Engineer: The target is the lactococcin A immunity protein from Ligilactobacillus acidipiscis.

Target sequence: MKRNKAAEDIAKDINSLLQDAITEDERTLLIAAKRRLDKKEYLPKIVGGLKGDLTPLATGRKLSPQVSKFYLKLLNSKYSDKGLGRGLFAVWGNSF

Starting nanobody, numbered sequentially: EVQLVESGGGLVQAGGSLRLSCVASGITSDMDYLAWYRQPPGNERDWVATIYEDDRYYADSVKGRFTVSRDNAKNTLYLQMNSLEPEDTATYYCWDKDNKIWGQGTLVTVSS

The predicted pose of the binder on its target:
Amino acid sequence: MKRNKAAEDIAKDINSLLQDAITEDERTLLIAAKRRLDKKEYLPKIVGGLKGDLTPLATGRKLSPQVSKFYLKLLNSKYSDKGLGRGLFAVWGNSF
Amino acid sequence: EVQLVESGGGLVQAGGSLRLSCVASGITSDMDYLAWYRQPPGNERDWVATIYEDDRYYADSVKGRFTVSRDNAKNTLYLQMNSLEPEDTATYYCWDKDNKIWGQGTLVTVSS
């Protein structure tokens, strides 16, 4: 999936979720991600950060049904660094 | 400890305006993420608006009618509510992400 289309797809999902009955913890994470999308930050990092932020809520069974569905979508390989066209070079060391 | 106190609620005619205030006290950390929620009678609490640093986000039902803002010198969050509708009737709460606290709420009643 091309990066611009993937960014639009994720932004559309987040905008829809923000209009739904989600928890305050979910909303804070989704607003933070939307802010980064609106500032046109690097999409694979946004998606990776969002997955990392949502994982504790998922393992704690604290995700609402609609956010859980979105989280599972983000786990799909087409939303990884590899699937978004950058590959695996975006490891922690490269960010510093 | 941090405390949030809302004020400015009341009875207003449809089409009217109100400004809510949320005064924070006991601040010991940054309050970068502040939000307004509302609880209509007999319903769950709904998100209204968020201010995150200088960026503002709104529920679709209030876009173009409500404006969230803040005055850091006064530690006060505001919600300017214009073109009020009966469906806006609710208790309005402010929420601080960093301290995970709610205010006590202020009641807004919009009559038709």
């Amino acid at each position: 999936m091309k990066r611009n289309k993937a960014a639009e797809d994720i932004a559309k999902d987040i905008n829809s979720l923000l209009q739904d009955a989600i928890t305050e913890d979910e909303r804070t994470l989704l607003i933070a991600a939307k802010r980064r999308l609106d500032k046109k930050e690097y999409l694979p990092k946004i998606v990776g950060g969002l997955k990392g932020d949502l994982t504790p809520l998922a393992t704690g069974r604290k995700l609402s049904p609609q956010v859980s569905k979105f989280y599972l979508k983000l786990l799909n390989s087409k939303y990884s660094d590899k699937g978004l066209g950058r590959g695996l070079f975006a490891v922690w060391g490269n960010s510093f | 400890e941090v405390q949030l106190v809302e004020s400015g609620g009341g009875l207003v005619q449809a089409g009217g305006s109100l400004r809510l205030s949320c005064v924070a006290s006991g601040i010991t950390s940054d309050m970068d993420y502040l939000a307004w929620y509302r609880q209509p009678p007999g319903n769950e609490r709904d998100w209204v608006a968020t201010i995150y640093e200088d960026d503002r986000y709104y529920a679709d039902s209030v876009k173009g009618r409500f404006t969230v803002s803040r005055d850091n010198a006064k530690n006060t969050l505001y919600l300017q509510m214009n073109s009020l509708e009966p469906e806006d009737t609710a208790t309005y709460y402010c929420w601080d992400k960093d301290n995970k606290i709610w205010g006590q709420g202020t009641l807004v009643t919009v009559s038709s």

All structures and binding outcomes here are computed, not measured in an assay.

What happens with Y33Q, Y57D and A59H together?

Analyst: Predicted affinity falls sharply. In the starting binder, Tyr33 in CDR1 rests on target Thr28 and Ile31, while in CDR2, Tyr57 covers target Ile31, Lys34 and Arg35, and Ala59 grazes target Gln19. The candidate has no reliable placement, so its contacts are unknown.

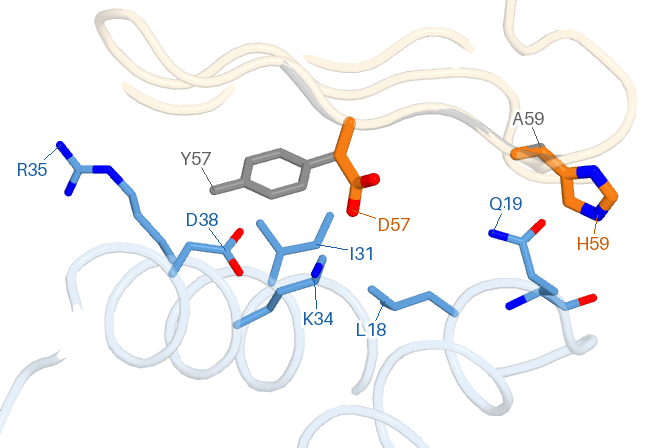
Y57D and A59H overlaid on the parent pose near target Gln19, Ile31 and Arg35, with old side chains gray, new ones orange and target residues blue. Throughout, dashed lines are the polar contacts of just the one model drawn; the text counts only contacts that most of the models share.

Engineer: And Y57D alone?

Analyst: It is predicted to weaken binding greatly, leaving the pose uncertain. Aspartate might seem suited to the target's Lys34 and Arg35, but it probably cannot replace a ring lying across their hydrocarbon stems and Ile31.

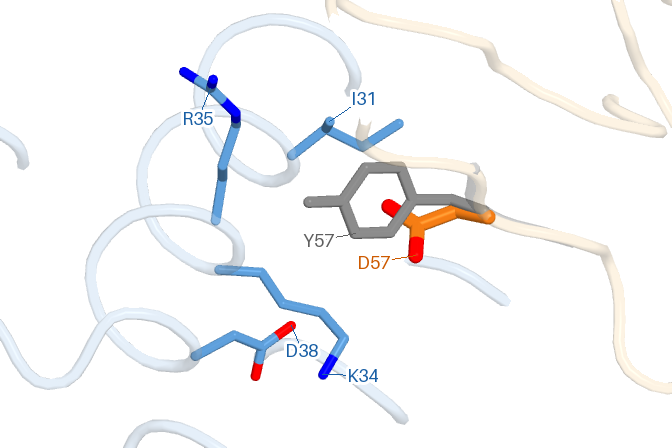
Y57D overlaid on the parent pose near target Ile31, Lys34 and Arg35.

Engineer: How about Y33Q, Y58F and D98P?

Analyst: They are expected to hurt badly, and no dependable complex emerges. The binder's Tyr58, in CDR2, hydrogen-bonds to target Gln19 through its backbone, which phenylalanine retains, and its Asp98, in CDR3, has no lasting target contact. Proline might distort that loop, but no swap is isolated.

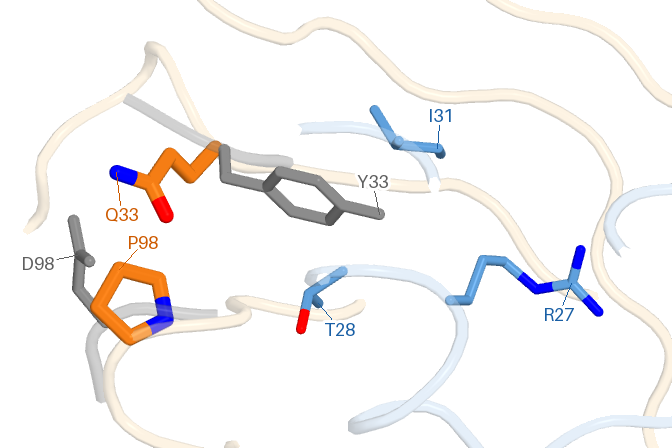
Y33Q and D98P overlaid on the parent pose near target Thr28 and Ile31.

Engineer: What do Y33A, D55L and K100M do?

Analyst: They are predicted to diminish binding severely, with no settled pose. The binder's Asp55 in CDR2 forms salt bridges with target Arg35 and Lys39, and its Lys100 in CDR3 pairs with target Asp25. Neutral replacements cannot keep those pairings, and alanine removes the ring at 33 too.

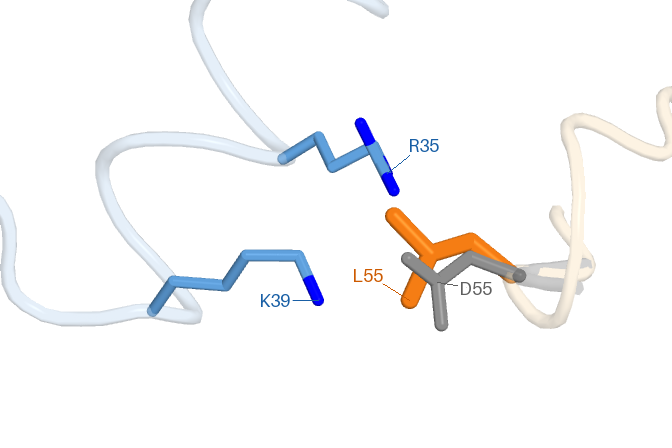
D55L overlaid on the parent pose near target Arg35 and Lys39.

Engineer: What about Y33Q by itself?

Analyst: Predicted affinity is essentially unchanged, so the parent sequence stays. The binder's Gln33 gives up tyrosine's contact with target Ile31, but still touches Thr28 and hydrogen-bonds to its backbone. The gain plausibly offsets the loss.

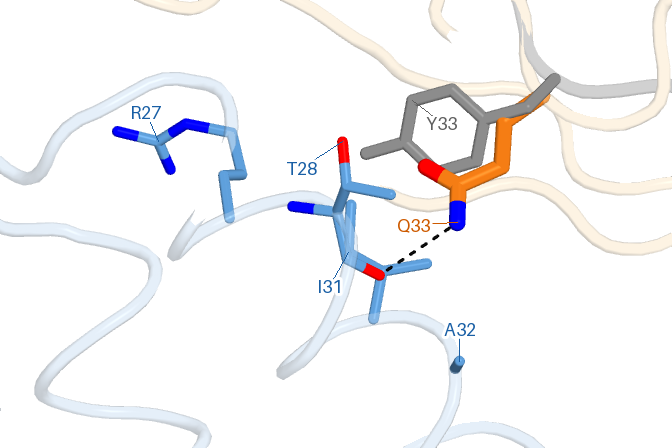
Y33Q beside target Thr28 and Ile31.

Engineer: Suppose we combine Y52H, Y58F and A59W.

Analyst: That is expected to hurt considerably. The binder's Tyr52, in CDR2, lies against target Ile31, Ala32 and Arg35. A smaller, more polar histidine may cover them poorly, or tryptophan may crowd target Gln19, but the pose is too uncertain to tell.

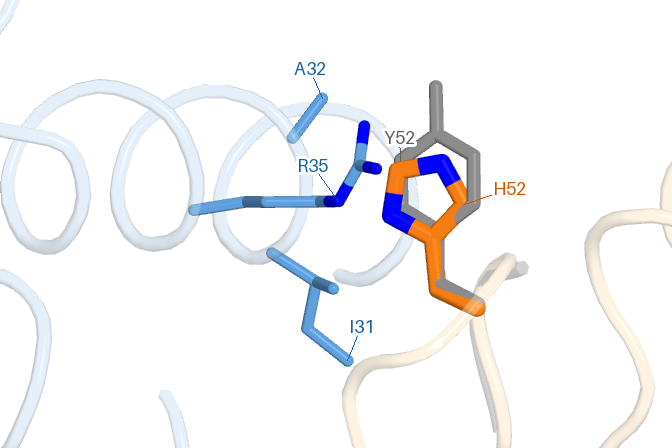
Y52H overlaid on the parent pose near target Ile31, Ala32 and Arg35.

Engineer: And Y33A, Y57R and A59H?

Analyst: Predicted affinity drops steeply, with no trustworthy pose. The binder loses two rings that touch target Ile31, and arginine brings positive charge toward target Lys34 and Arg35. Either could contribute.

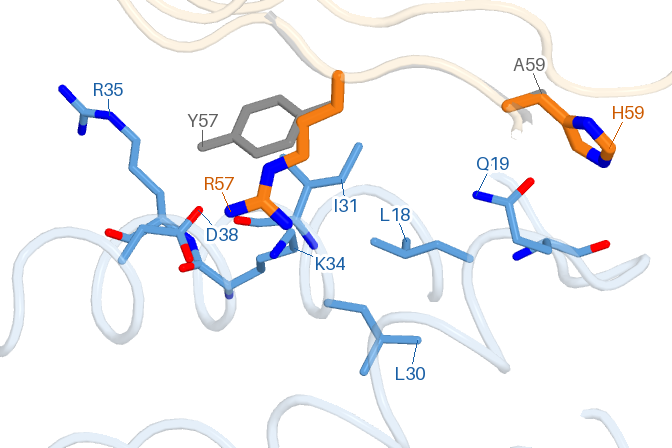
Y57R and A59H overlaid on the parent pose near target Gln19, Lys34 and Arg35.

Engineer: How do Y33L, D55K and K97Y fare?

Analyst: They are predicted to weaken binding greatly, and the new contacts are unresolved. The binder's Tyr33 and its CDR3 residue Lys97 both lean on target Thr28, so that patch is reshaped. Lysine at 55 also risks repelling target Arg35 and Lys39.

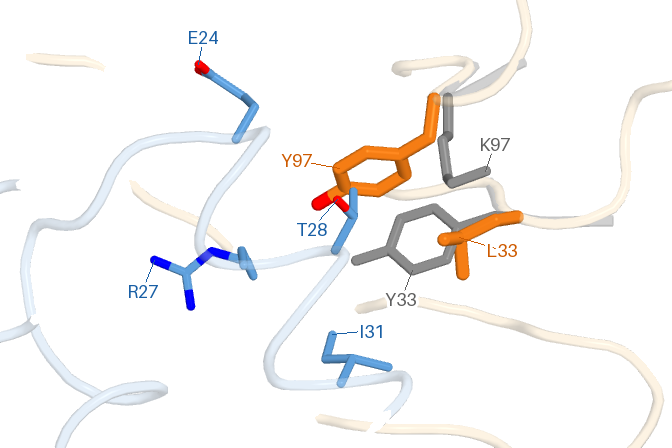
K97Y and Y33L overlaid on the parent pose near target Thr28 and Ile31.

Engineer: What about Y33Q, E53W and Y57D?

Analyst: The set is expected to hurt badly, with no clear placement. Tryptophan cannot keep the salt bridge between the binder's Glu53, in CDR2, and target Arg35. Still, Y57D already carries a large predicted cost alone, so the effect of E53W is unknown.

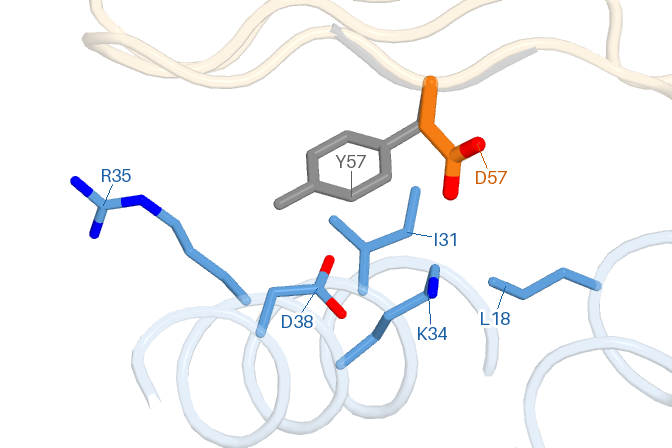
Y57D overlaid on the parent pose near target Ile31, Lys34 and Arg35.

Engineer: What does K97G do alone?

Analyst: Predicted affinity falls a long way, and the pose becomes unreliable. Glycine removes the side chain resting on target Thr28 and may loosen CDR3, which this parent sequence apparently cannot absorb.

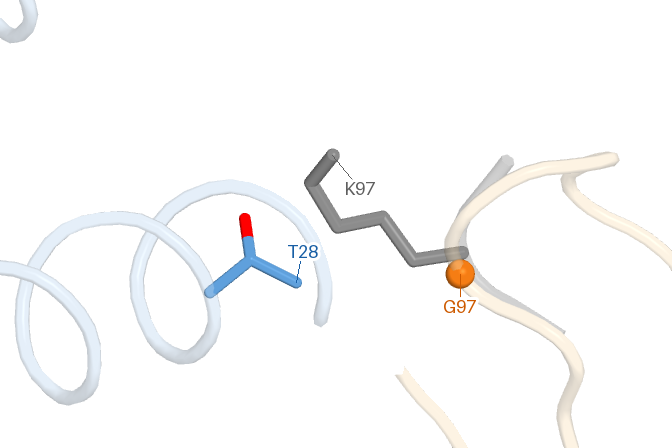
K97G overlaid on the parent pose near target Thr28.

Engineer: And Y33R?

Analyst: It is predicted to diminish binding heavily, with no credible pose. Tyrosine and glutamine both fit beside target Thr28, so arginine's length, or its charge near target Arg27, may be the difficulty.

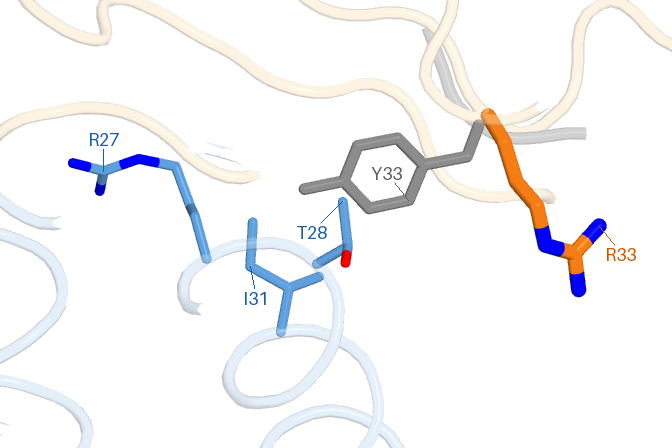
Y33R overlaid on the parent pose near target Arg27, Thr28 and Ile31.

Engineer: Now take D55K, Y57F and W95Y.

Analyst: Predicted affinity plunges, and the binder finds no definite position. Its Trp95 in CDR3, which contacts target Glu24 and Thr28, shrinks, and its Tyr57 loses a hydroxyl. The charge reversal facing target Arg35 and Lys39 looks more disruptive, though it isn't isolated.

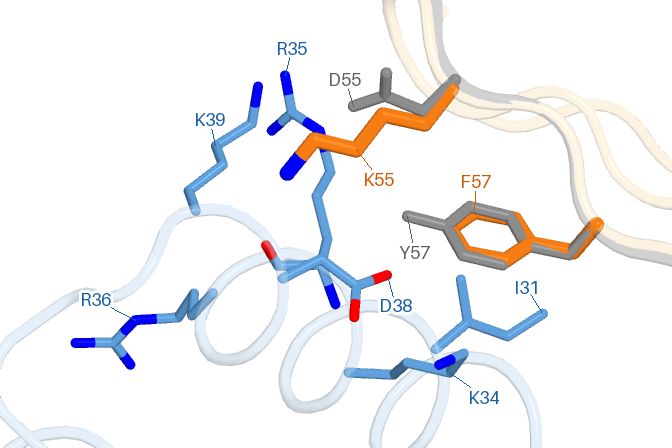
Y57F and D55K overlaid on the parent pose near target Ile31, Arg35 and Lys39.

Engineer: What happens with D55E?

Analyst: It is expected to hurt greatly, leaving the pose in doubt. Glutamate keeps the charge but is longer, so the salt bridges to target Arg35 and Lys39 may depend on aspartate's exact reach.

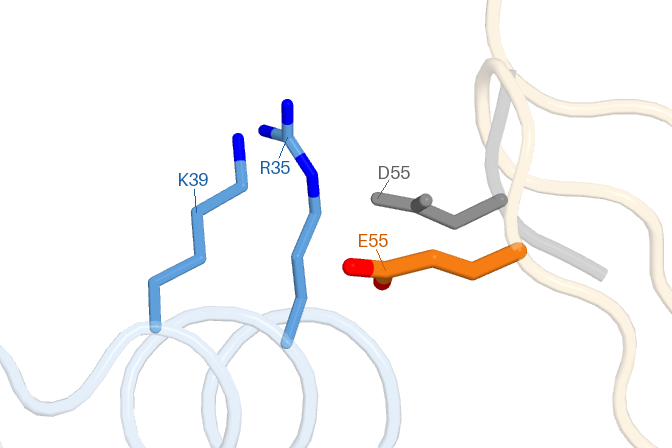
D55E with target Arg35 and Lys39.

Engineer: And Y58R?

Analyst: Predicted affinity falls sharply, with no secure placement. The binder's Tyr58 bonds to target Gln19 through its backbone, which arginine also has, so the contacts don't explain this result.

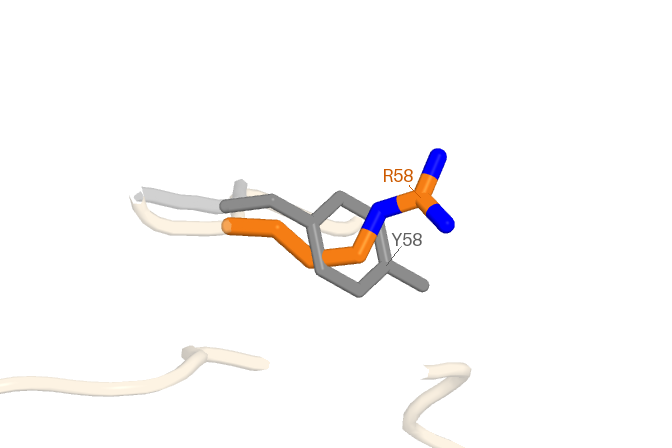
Y58R, with no target residue near enough to draw.

Engineer: How does K97L fare?

Analyst: It is predicted to weaken binding severely, and no firm pose emerges. Leucine offers hydrocarbon for target Thr28, yet does no apparent good. This parent sequence may rely on lysine's shape, or its charge near target Glu24 and Asp25.

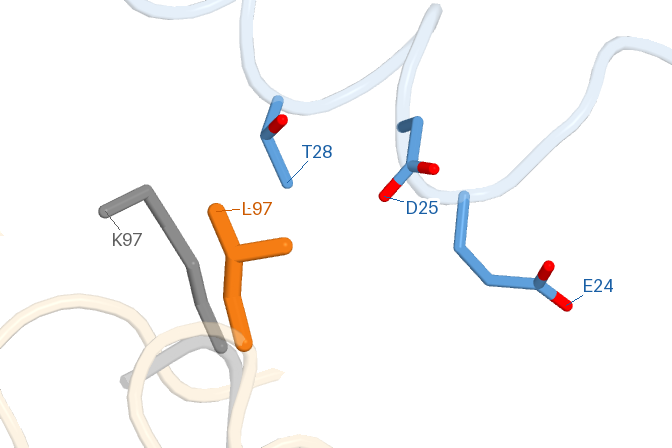
K97L overlaid on the parent pose near target Glu24, Asp25 and Thr28.

Engineer: What about A59H alone?

Analyst: It is predicted to boost binding greatly, and this candidate becomes the parent sequence. Where alanine only brushes target Gln19, histidine rests against it and hydrogen-bonds to its backbone, although the binder's Tyr58 loses its own bond there. A larger polar side chain seems to suit this spot. Earlier combinations probably masked the benefit by also replacing the binder's Tyr57.

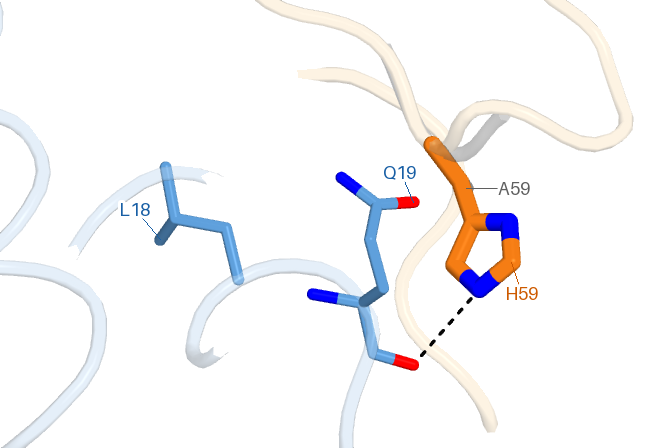
A59H beside target Leu18 and Gln19.

Engineer: On that parent sequence, what do E53I, D55N and Y57T do?

Analyst: They are expected to hurt badly, and the pose is unresolved. The binder's Glu53, Asp55 and Tyr57 all meet target Arg35, so removing both charges and the ring together probably dismantles that grip.

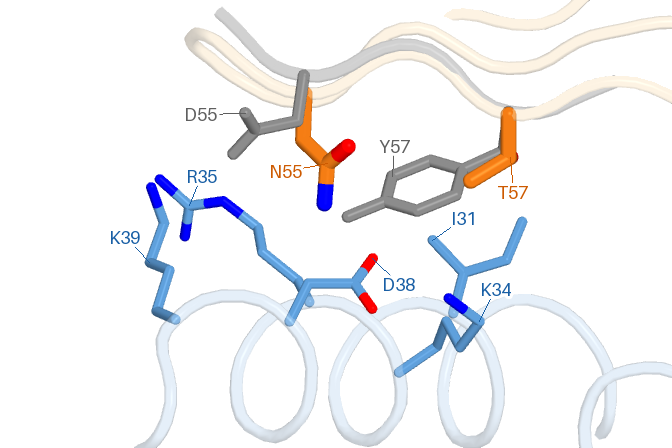
Y57T and D55N overlaid on the parent pose near target Ile31, Arg35 and Lys39.

Engineer: And Y33Q, R56K and K97G?

Analyst: Predicted affinity rises, and all three swaps carry forward. The binder's Gln33 keeps tyrosine's contacts with target Thr28 and Ile31 and adds a hydrogen bond to the Thr28 backbone. Its Gly97 scarcely reaches target Thr28, while its Trp95 switches from resting on that residue to hydrogen-bonding with it. Binder position 56, in CDR2, has no persistent target contact either way. At target Gln19, the binder's Tyr58 regains its bond and His59 loses its contacts.

No single swap can take the credit. On the starting sequence, Y33Q is neutral and K97G very costly in the predictions, so context evidently matters.

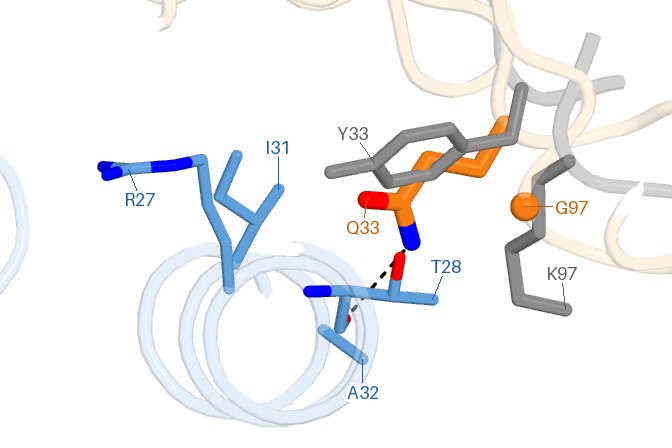
Y33Q and K97G beside target Thr28 and Ile31.

Engineer: Which design is best overall?

Analyst: That candidate, carrying Y33Q, R56K, A59H and K97G. It has a confidently modelled interface and is predicted to bind far more strongly than the start.

Final sequence: EVQLVESGGGLVQAGGSLRLSCVASGITSDMDQLAWYRQPPGNERDWVATIYEDDKYYHDSVKGRFTVSRDNAKNTLYLQMNSLEPEDTATYYCWDGDNKIWGQGTLVTVSS

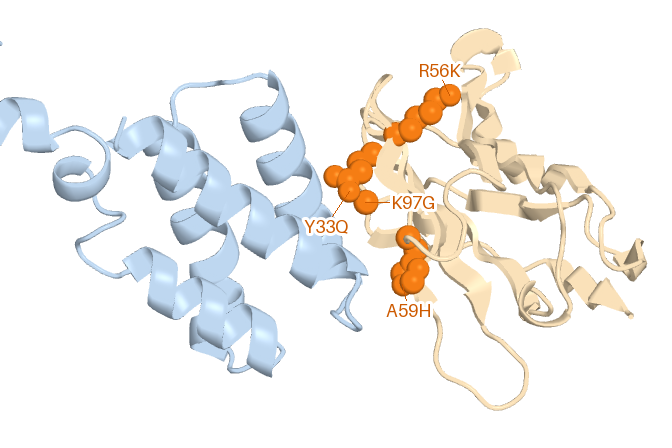
The final complex, with the target pale blue, the binder pale orange and side chains that differ from the start as orange spheres.

Engineer: So what does this target want from a binder?

Analyst: The predictions favor covering Ile31, on the target's helical face, with the binder's Trp47, Thr50, Tyr52 and Tyr57, and meeting target Arg35 and Lys39 with the acidic Glu53 and Asp55. The binder's aromatic Tyr37, Trp95 and Trp102 lie against target Glu24, while its Gln33 and Trp95 offer hydrogen bonds to target Thr28. The backbones of binder Tyr58 and Asp60 hold target Gln19. Histidine is favored at binder position 59, although its direct contacts don't persist in the final design.

In the binder, the predictions disfavor aspartate at 57, arginine at 33 or 58, and even glutamate at 55. Changing Lys97 alone to glycine or leucine is also disfavored, with glycine accepted only alongside the other final swaps.